The target was the very short patch repair endonuclease from Bacteroidota, or possibly one domain of it, an enzyme whose family nicks DNA at T:G mismatches. The site ran from its N-terminal segment across several helices and loops, where aromatic side chains lay among many lysines and arginines.

The target sequence was: MDNLTPEQRRKNMQAIKSTATKDEVRIAKALWQLGYRYRKNNKKVFGKPDLTFAKYKIAIFIDSEFFHGKDWDLNQERIKSNREYWIPKIERNRKRDAEVNAYLISEEWKVIRFWSKEIQKELDTCLLKVQSEIEFSKSKSEGK

The starting design, a 90-residue minibinder, was: MKNIKVTVEYTEDKEVYVSASVDDDEESINLADFFDVENIEDEDDIEFYGDMGAKAVIAQQLDADDEEELDEALEDGNIEVEFTLELEEE

Predicted complex (target, then binder):
């Protein structure tokens, strides 16, 4: 295992300051390098998607597994500390996610939600998903 | 301005502890109480679970309503975070 150096400690400080956007930055940079253009943290769209492609009506959310309750029936049991604090908050997040999805779908948005681990371990698959949805949207608008 | 110090400790028994202090008010959690830490395979996984655990501890200490409120507070620059990763501590 690694020993932390002064440079590593400074890097970790910067990483924590941007932890909320770390996975978002990774996929956003990759999409930008592929030539795609988008808006980040779009507060004008209900639910404030992490990335939006307004031209294609694609909304992308990057969900941390803990805060958004991945595999909630199973992972609820893993919470051994502060259950009275965490369980209601995570359930509220799950309900809000469902409400956001339903609203955006009713407004003809395509909603894509990626888990943080998918961005970390399977970025290429995530990129292919976004590319596929953009190409599908393009084919519809061209009437072809 | 708040000062947050986070330490993540990983042991050979696959226990990961996150300690955080907000203006010297310290709290510690065992990440195994929250996450499936048996899937930790490399340093990237340690960073992943460490980051997630740190955010959970910080959210508790700030009484943030959700991850979005926490993320906005961290981006606002009113909070300085010091992160230390200590491996193989017992």
């Amino acid at each position: 295992m690694d020993n932390l150096t002064p440079e590593q400690r400074r890097k970790n400080m910067q990483a924590i300051k941007s932890t909320a956007t770390k996975d978002e930055v990774r996929i956003a940079k990759a999409l930008w390098q592929l030539g795609y253009r988008y808006r980040k943290n779009n507060k004008k769209v209900f639910g404030k998607p992490d990335l939006t492609f307004a031209k294609y009506k694609i909304a992308i959310f990057i969900d941390s597994e803990f805060f958004h309750g991945k595999d909630w029936d199973l992972n609820q049991e893993r919470i051994k500390s502060n259950r009275e604090y965490w369980i209601p908050k995570i359930e509220r997040n799950r309900k809000r996610d469902a409400e956001v999805n339903a609203y955006l779908i009713s407004e003809e948005w395509k909603v894509i939600r990626f888990w943080s681990k998918e961005i970390q371990k399977e970025l290429d698959t995530c990129l292919l998903k976004v590319q596929s949805e953009i190409e599908f949207s393009k084919s519809k608008s061209e009437g072809k | 301005m708040k000062n947050i110090k986070v330490t993540v400790e990983y042991t050979e028994d696959k226990e990961v502890y996150v300690s955080a202090s907000v203006d010297d008010d310290e709290e510690s959690i065992n990440l195994a109480d929250f996450f499936d830490v048996e899937n930790i395979e490399d340093e990237d996984d340690i960073e992943f679970y460490g980051d997630m655990g740190a955010k959970a501890v910080i959210a508790q200490q700030l009484d943030a309503d959700d991850e979005e409120e926490l993320d906005e507070a961290l981006e606002d620059g009113n909070i300085e975070v010091e992160f230390t990763l200590e491996l193989e501590e017992e």

All structures and binding effects here came from computation, and none should be taken as an experimental finding. A script chose the mutations, all in the binder, and each mutant was built on and compared with the reference, the best design up to that point.

## Mutant 1: F34M and D51V

Binder F34, in a loop, rested against target F66, I79, S81 and W86, while D51, in the first helix, touched target T19. The mutant's predicted affinity increased, and it became the reference.

M34 kept only target F66 and W86, and V51 now met target I16. Trading a charge for a nonpolar contact may have helped, though the two mutations could not be separated.

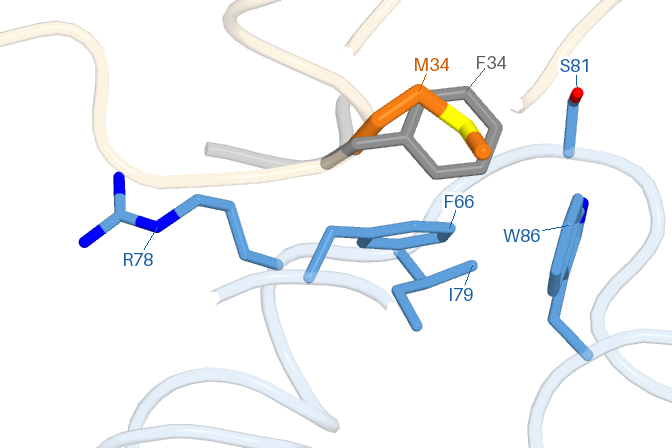
F34M beside target F66, I79, S81 and W86, with the old side chain gray, the new one orange and target residues blue. These views use one predicted model apiece and draw its polar contacts as dashes; the description keeps to bonds found in a majority of the models.

## Mutant 2: M52Q and E67Q

Binder M52, in the first helix, lay against target E65 and F66, and E67, in the second, against target F67. Next to the reference, this mutant was predicted to bind worse.

Q52 hydrogen-bonded to target S64 and E65 but left F66. Q67 kept its packing and bonded to the backbone of target S64. The new polar bonds perhaps did not repay the lost cover on an aromatic ring.

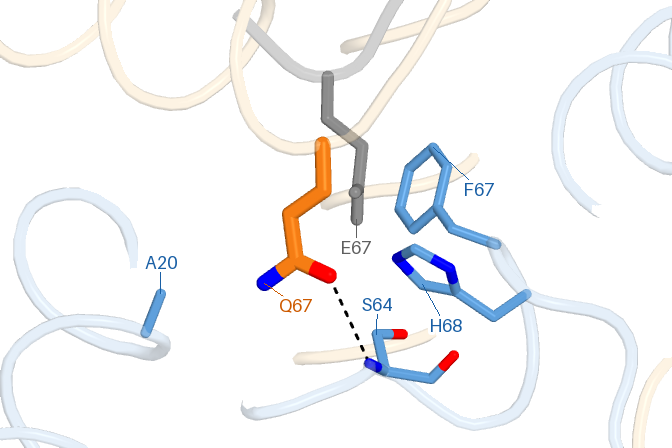
E67Q near target S64, F67 and H68.

## Mutant 3: E27K and F48W

Binder E27, on the third strand, hydrogen-bonded to target N82. F48, in the first helix, sat against target S116, K117 and Q120. Against the reference, the pair likely lost on predicted binding.

K27 found no stable partner, whereas W48 kept its neighbors, reached target E65 and hydrogen-bonded to S116. Suspicion fell on the lysine, which brought positive charge toward an already basic surface.

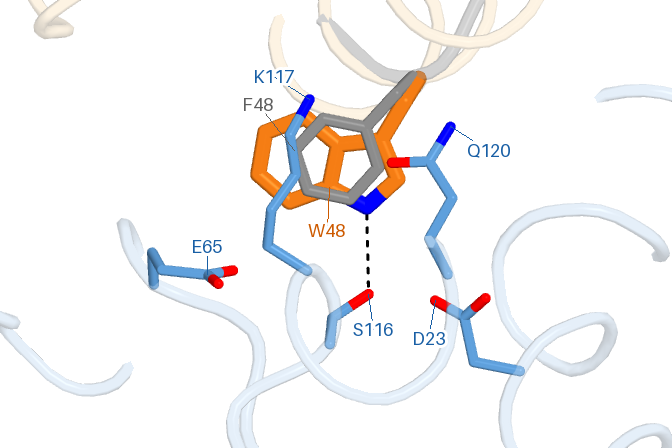
F48W among target D23, E65, S116, K117 and Q120.

## Mutant 4: V51E and V81L

Binder V51 touched target I16, and V81, on the fourth strand, touched both M13 and I16. Computed binding strength seemed lower than for the reference.

E51 exchanged its nonpolar contact for a salt bridge to target K22, and L81 kept only I16. Binder L74 also left I16, so thinner hydrophobic packing was a plausible cause.

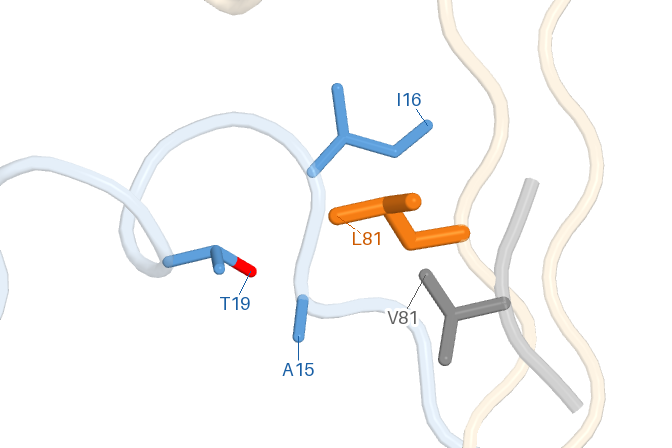
V81L near target A15, I16 and T19, with the old binder laid onto the new pose.

## Mutant 5: A56W and F83A

Binder A56, in the first helix, nestled against target F66 and W86, and F83, on the fourth strand, against target L4 and N12. Together, the mutations severely impaired predicted binding.

The binder could no longer be placed reliably. Tryptophan may have crowded the aromatic patch, or removing the phenylalanine may have left a cavity.

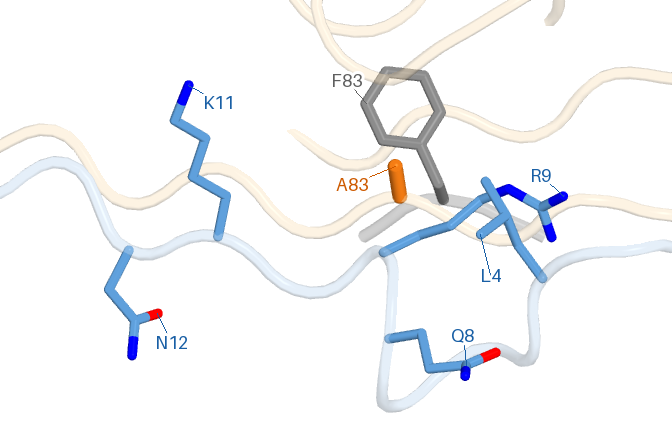
F83A with target L4, Q8, R9, K11 and N12.

## Mutant 6: A54P and A64E

Binder A54, within the first helix, only grazed target I16. A64, in the following loop, hydrogen-bonded through its backbone to target Y85 and K89. Predicted affinity decreased sharply.

No trustworthy arrangement of the complex emerged. Proline lacks the amide hydrogen that a helix needs, making it the natural suspect, although glutamate could have contributed.

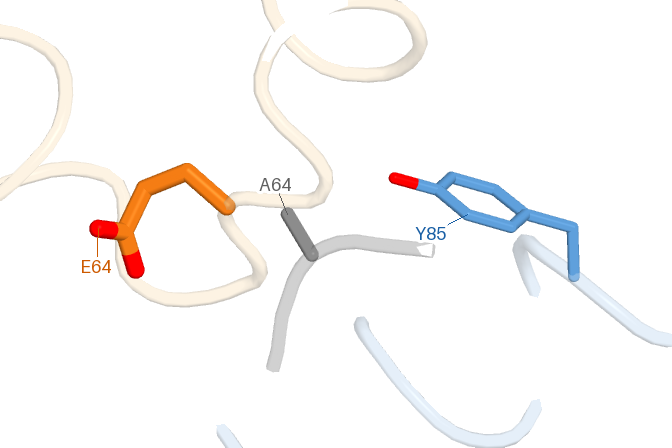
A64E beside target Y85.

## Mutant 7: A64W and L85N

Binder A64 again started with its backbone bonds to target Y85 and K89, while L85, on the fourth strand, leaned on target L4. This mutant was modelled to bind worse than the reference.

W64 retained only the bond to K89, and N85 made no lasting contact. The bulky ring apparently gained nothing, while the polar amide gave up a leucine-to-leucine contact.

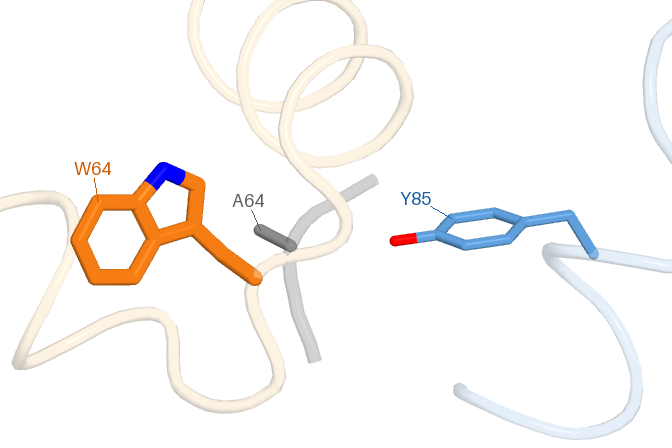
A64W beside target Y85.

## Mutant 8: V51H and E67N

Binder V51 lay on target I16, and E67 on target F67. Against the reference, this pair likely lost on predicted binding by a wide margin.

The binder's position was too uncertain for contacts to explain the result. Histidine is larger and more polar than valine, and asparagine is shorter than glutamate and less suited to helices, so either could have been responsible.

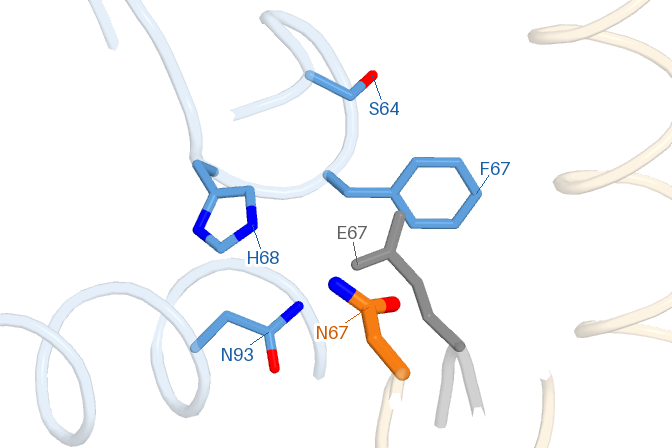
E67N with target S64, F67, H68 and N93.

## Mutant 9: A32E and L87F

Binder A32, in a loop, just brushed target R78, as L87, on the fourth strand, did target N3. Predicted binding strength seemed lower than for the reference.

E32 formed no salt bridge with the nearby arginine, and F87 had no steady partner. Elsewhere, binder E47 lost target N12 and K22, and A59 lost W86. Local contacts offered little explanation.

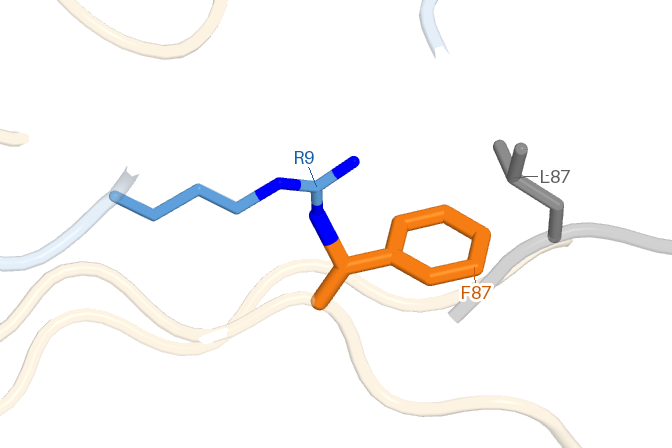
L87F near target R9, with the old binder laid onto the new pose.

## Mutant 10: F48A and I79L

Binder F48 covered target S116, K117 and Q120, and I79, on the fourth strand, touched target K17. When introduced, these mutations impaired modelled binding.

L79 preserved its contact, but A48 scarcely reached Q120, and binder D44 lost a backbone hydrogen bond to that residue. Removing the ring probably left this target helix poorly covered.

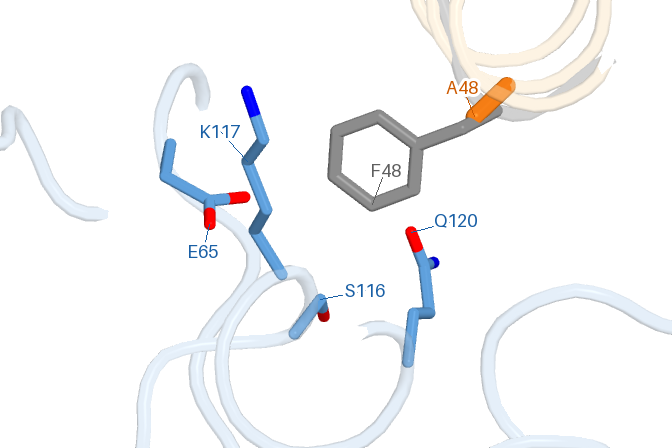
F48A facing target E65, S116, K117 and Q120.

## Mutant 11: F48W and A56I

Binder F48 still lay against target S116, K117 and Q120, and A56 against target F66 and W86. Predicted affinity increased, making this mutant the reference.

W48 added packing on target E65 and a hydrogen bond to S116. I56 kept both aromatic partners, presumably filling the space better, and binder M34 gained target I79 and S81. Since F48W also appeared in mutant 3, its companion evidently mattered. Binder E27 lost its bond to target N82 here too, so that bond seemed dispensable.

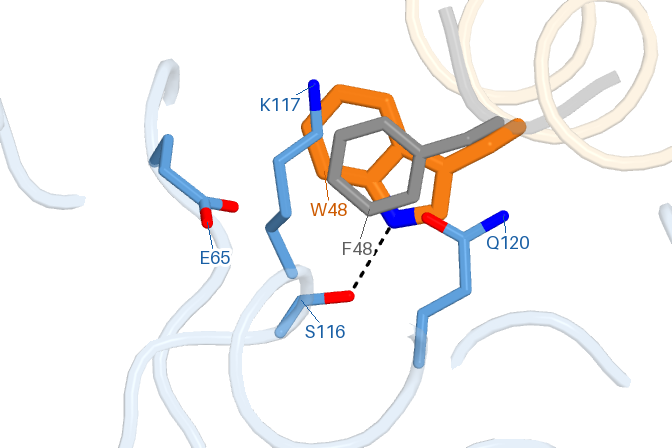
F48W against target E65, S116, K117 and Q120.

## Mutant 12: E67I and L74Y

In the binder's second helix, E67 rested on target F67, and L74 skimmed target K17. Next to the reference, the mutant was expected to bind worse.

I67 stayed on F67, and Y74 only grazed target K17, S18 and T19. The binder shifted, and its V81 left target I16, perhaps to accommodate the larger tyrosine.

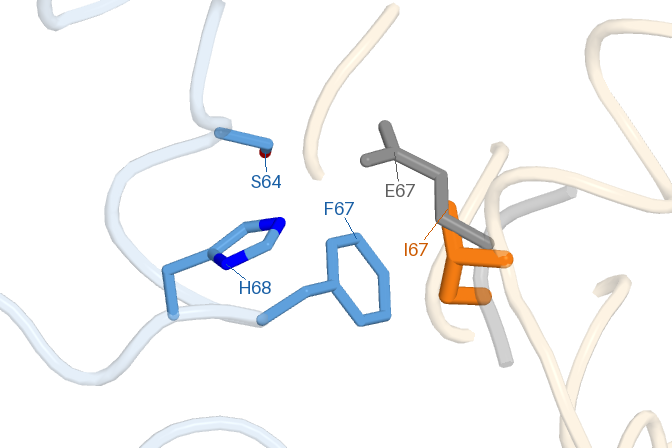
E67I near target S64, F67 and H68.

## Mutant 13: M34I and D63G

Binder M34 contacted target F66, I79, S81 and W86, while D63, in a loop, lightly touched target Y85 and K89. The pair likely lost heavily to the reference on predicted binding.

I34 kept only F66, and G63 still grazed Y85. Binder D33 lost its backbone bond to target K80, and D36 its salt bridge to target R78. Branching close to the backbone may have unseated this loop, though glycine's flexibility could also have hurt.

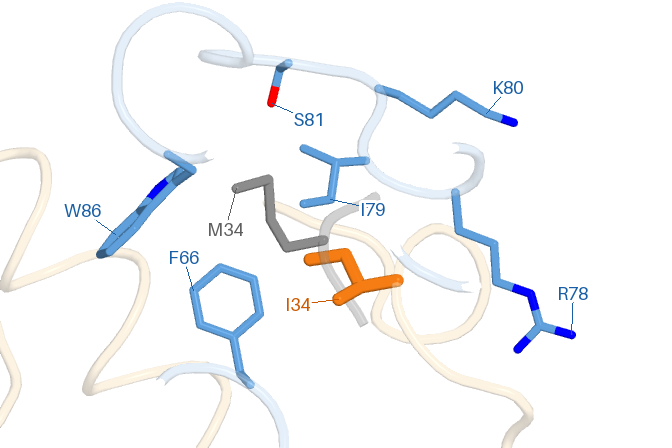
M34I with target F66, R78, I79, K80, S81 and W86.

## Mutant 14: D33L and E68I

Binder D33 packed against target K80 and paired with it backbone to backbone. E68, in the second helix, formed a salt bridge with target K48. Computed binding strength seemed far lower than for the reference.

L33 made only glancing contact with target F66, R78 and I79, and I68 touched K48 without the charge pairing. Leucine can make the same backbone bond as aspartate, so its loss suggested that the loop had moved.

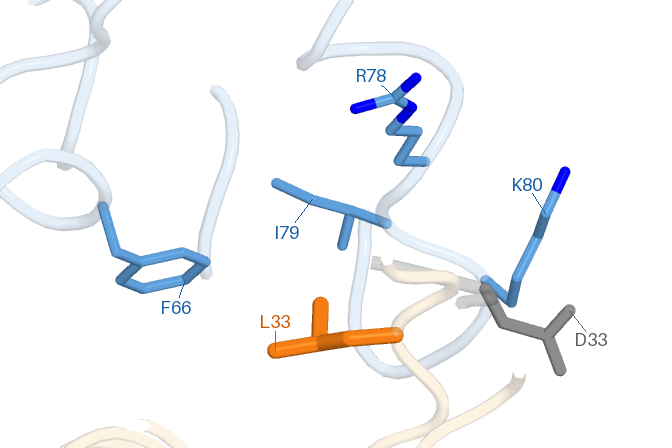
D33L near target F66, R78, I79 and K80.

## Mutant 15: D45S and E67Q

Binder D45, in the first helix, formed a salt bridge with target K121, and E67 lay on target F67. Introducing the pair impaired predicted binding.

S45 held K121 by a hydrogen bond alone, while Q67 kept its packing. Removing two negative charges plausibly weakened attraction to this basic site.

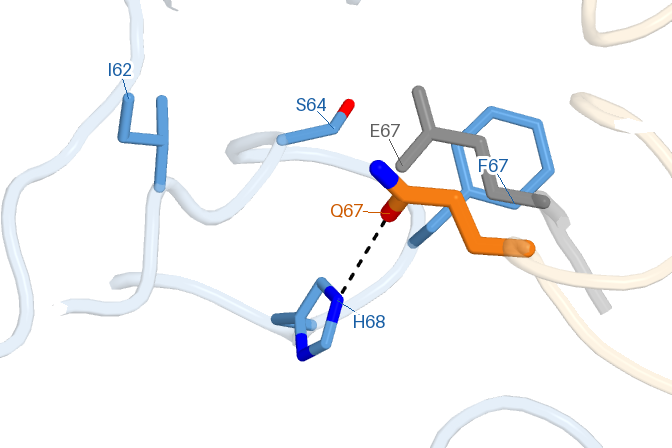
E67Q with target I62, S64, F67 and H68.

## Mutant 16: K55Q and Q60Y

In the binder's first helix, K55 touched target F67. Q60 lay against target N82, Y85 and W86, hydrogen-bonding to N82 and W86. Predicted affinity increased, and the mutant became the reference.

Q55 kept F67, packed against target T19 and bonded to its backbone. Y60 kept all three neighbors and the bond to N82, and binder W48 switched its hydrogen bond from target S116 to D23. An added ring beside the aromatic patch and one less positive charge may both have helped.

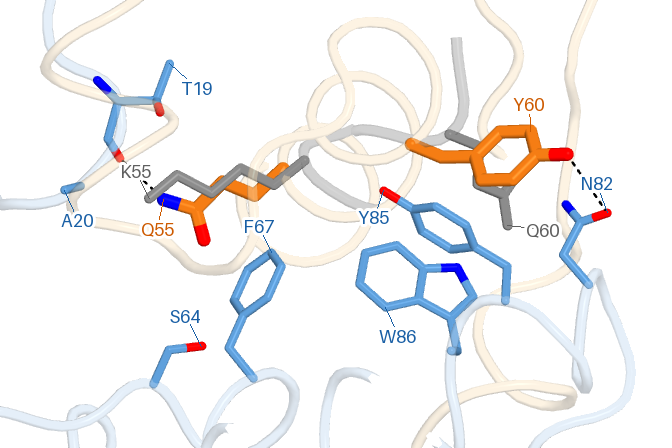
Q60Y and K55Q among target T19, F67, N82, Y85 and W86.

## What the target wanted

Mutant 16 was the best design overall, predicted to bind far better than the start, with a confidently modelled interface. It carried F34M, F48W, D51V, K55Q, A56I and Q60Y.

Its sequence was: MKNIKVTVEYTEDKEVYVSASVDDDEESINLADMFDVENIEDEDDIEWYGVMGAQIVIAYQLDADDEEELDEALEDGNIEVEFTLELEEE

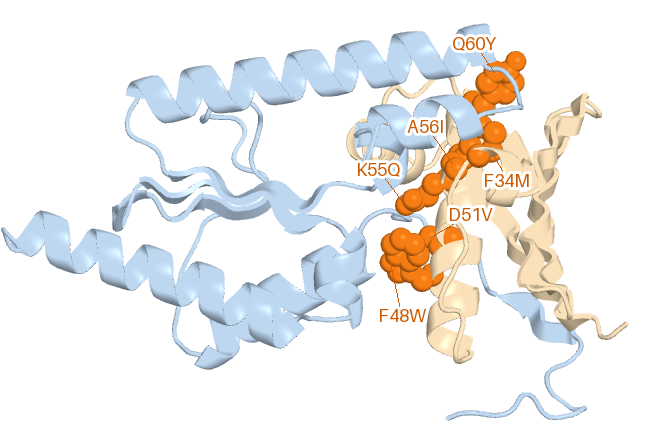
The whole final complex, with the target pale blue, the binder pale orange and side chains that differ from the start as orange spheres.

Because mutations came in pairs, these preferences remained inferences. The predictions favored hydrophobic cover for target F66, Y85 and W86: methionine at binder position 34, isoleucine at 56 and tyrosine at 60. They also favored a large aromatic at 48 against target S116, K117 and Q120, and a neutral amide at 55 beside target T19. Valine was preferred at 51, although it was not among the final contacts.

Around this core, the models favored acidic binder residues, with D36, D45 and E68 meeting target R78, K121 and K48. Backbone pairing joined binder D33 to target K80, and binder F83, L85 and L87 to target M13, K11 and R9. Every mutant that replaced binder E67 fared worse, though never with that mutation alone.

The predictions argued against removing those acids, disturbing the binder loop at 33 and 34, shrinking the aromatics at 48 or 83, putting tryptophan at 56, or placing proline inside the first helix.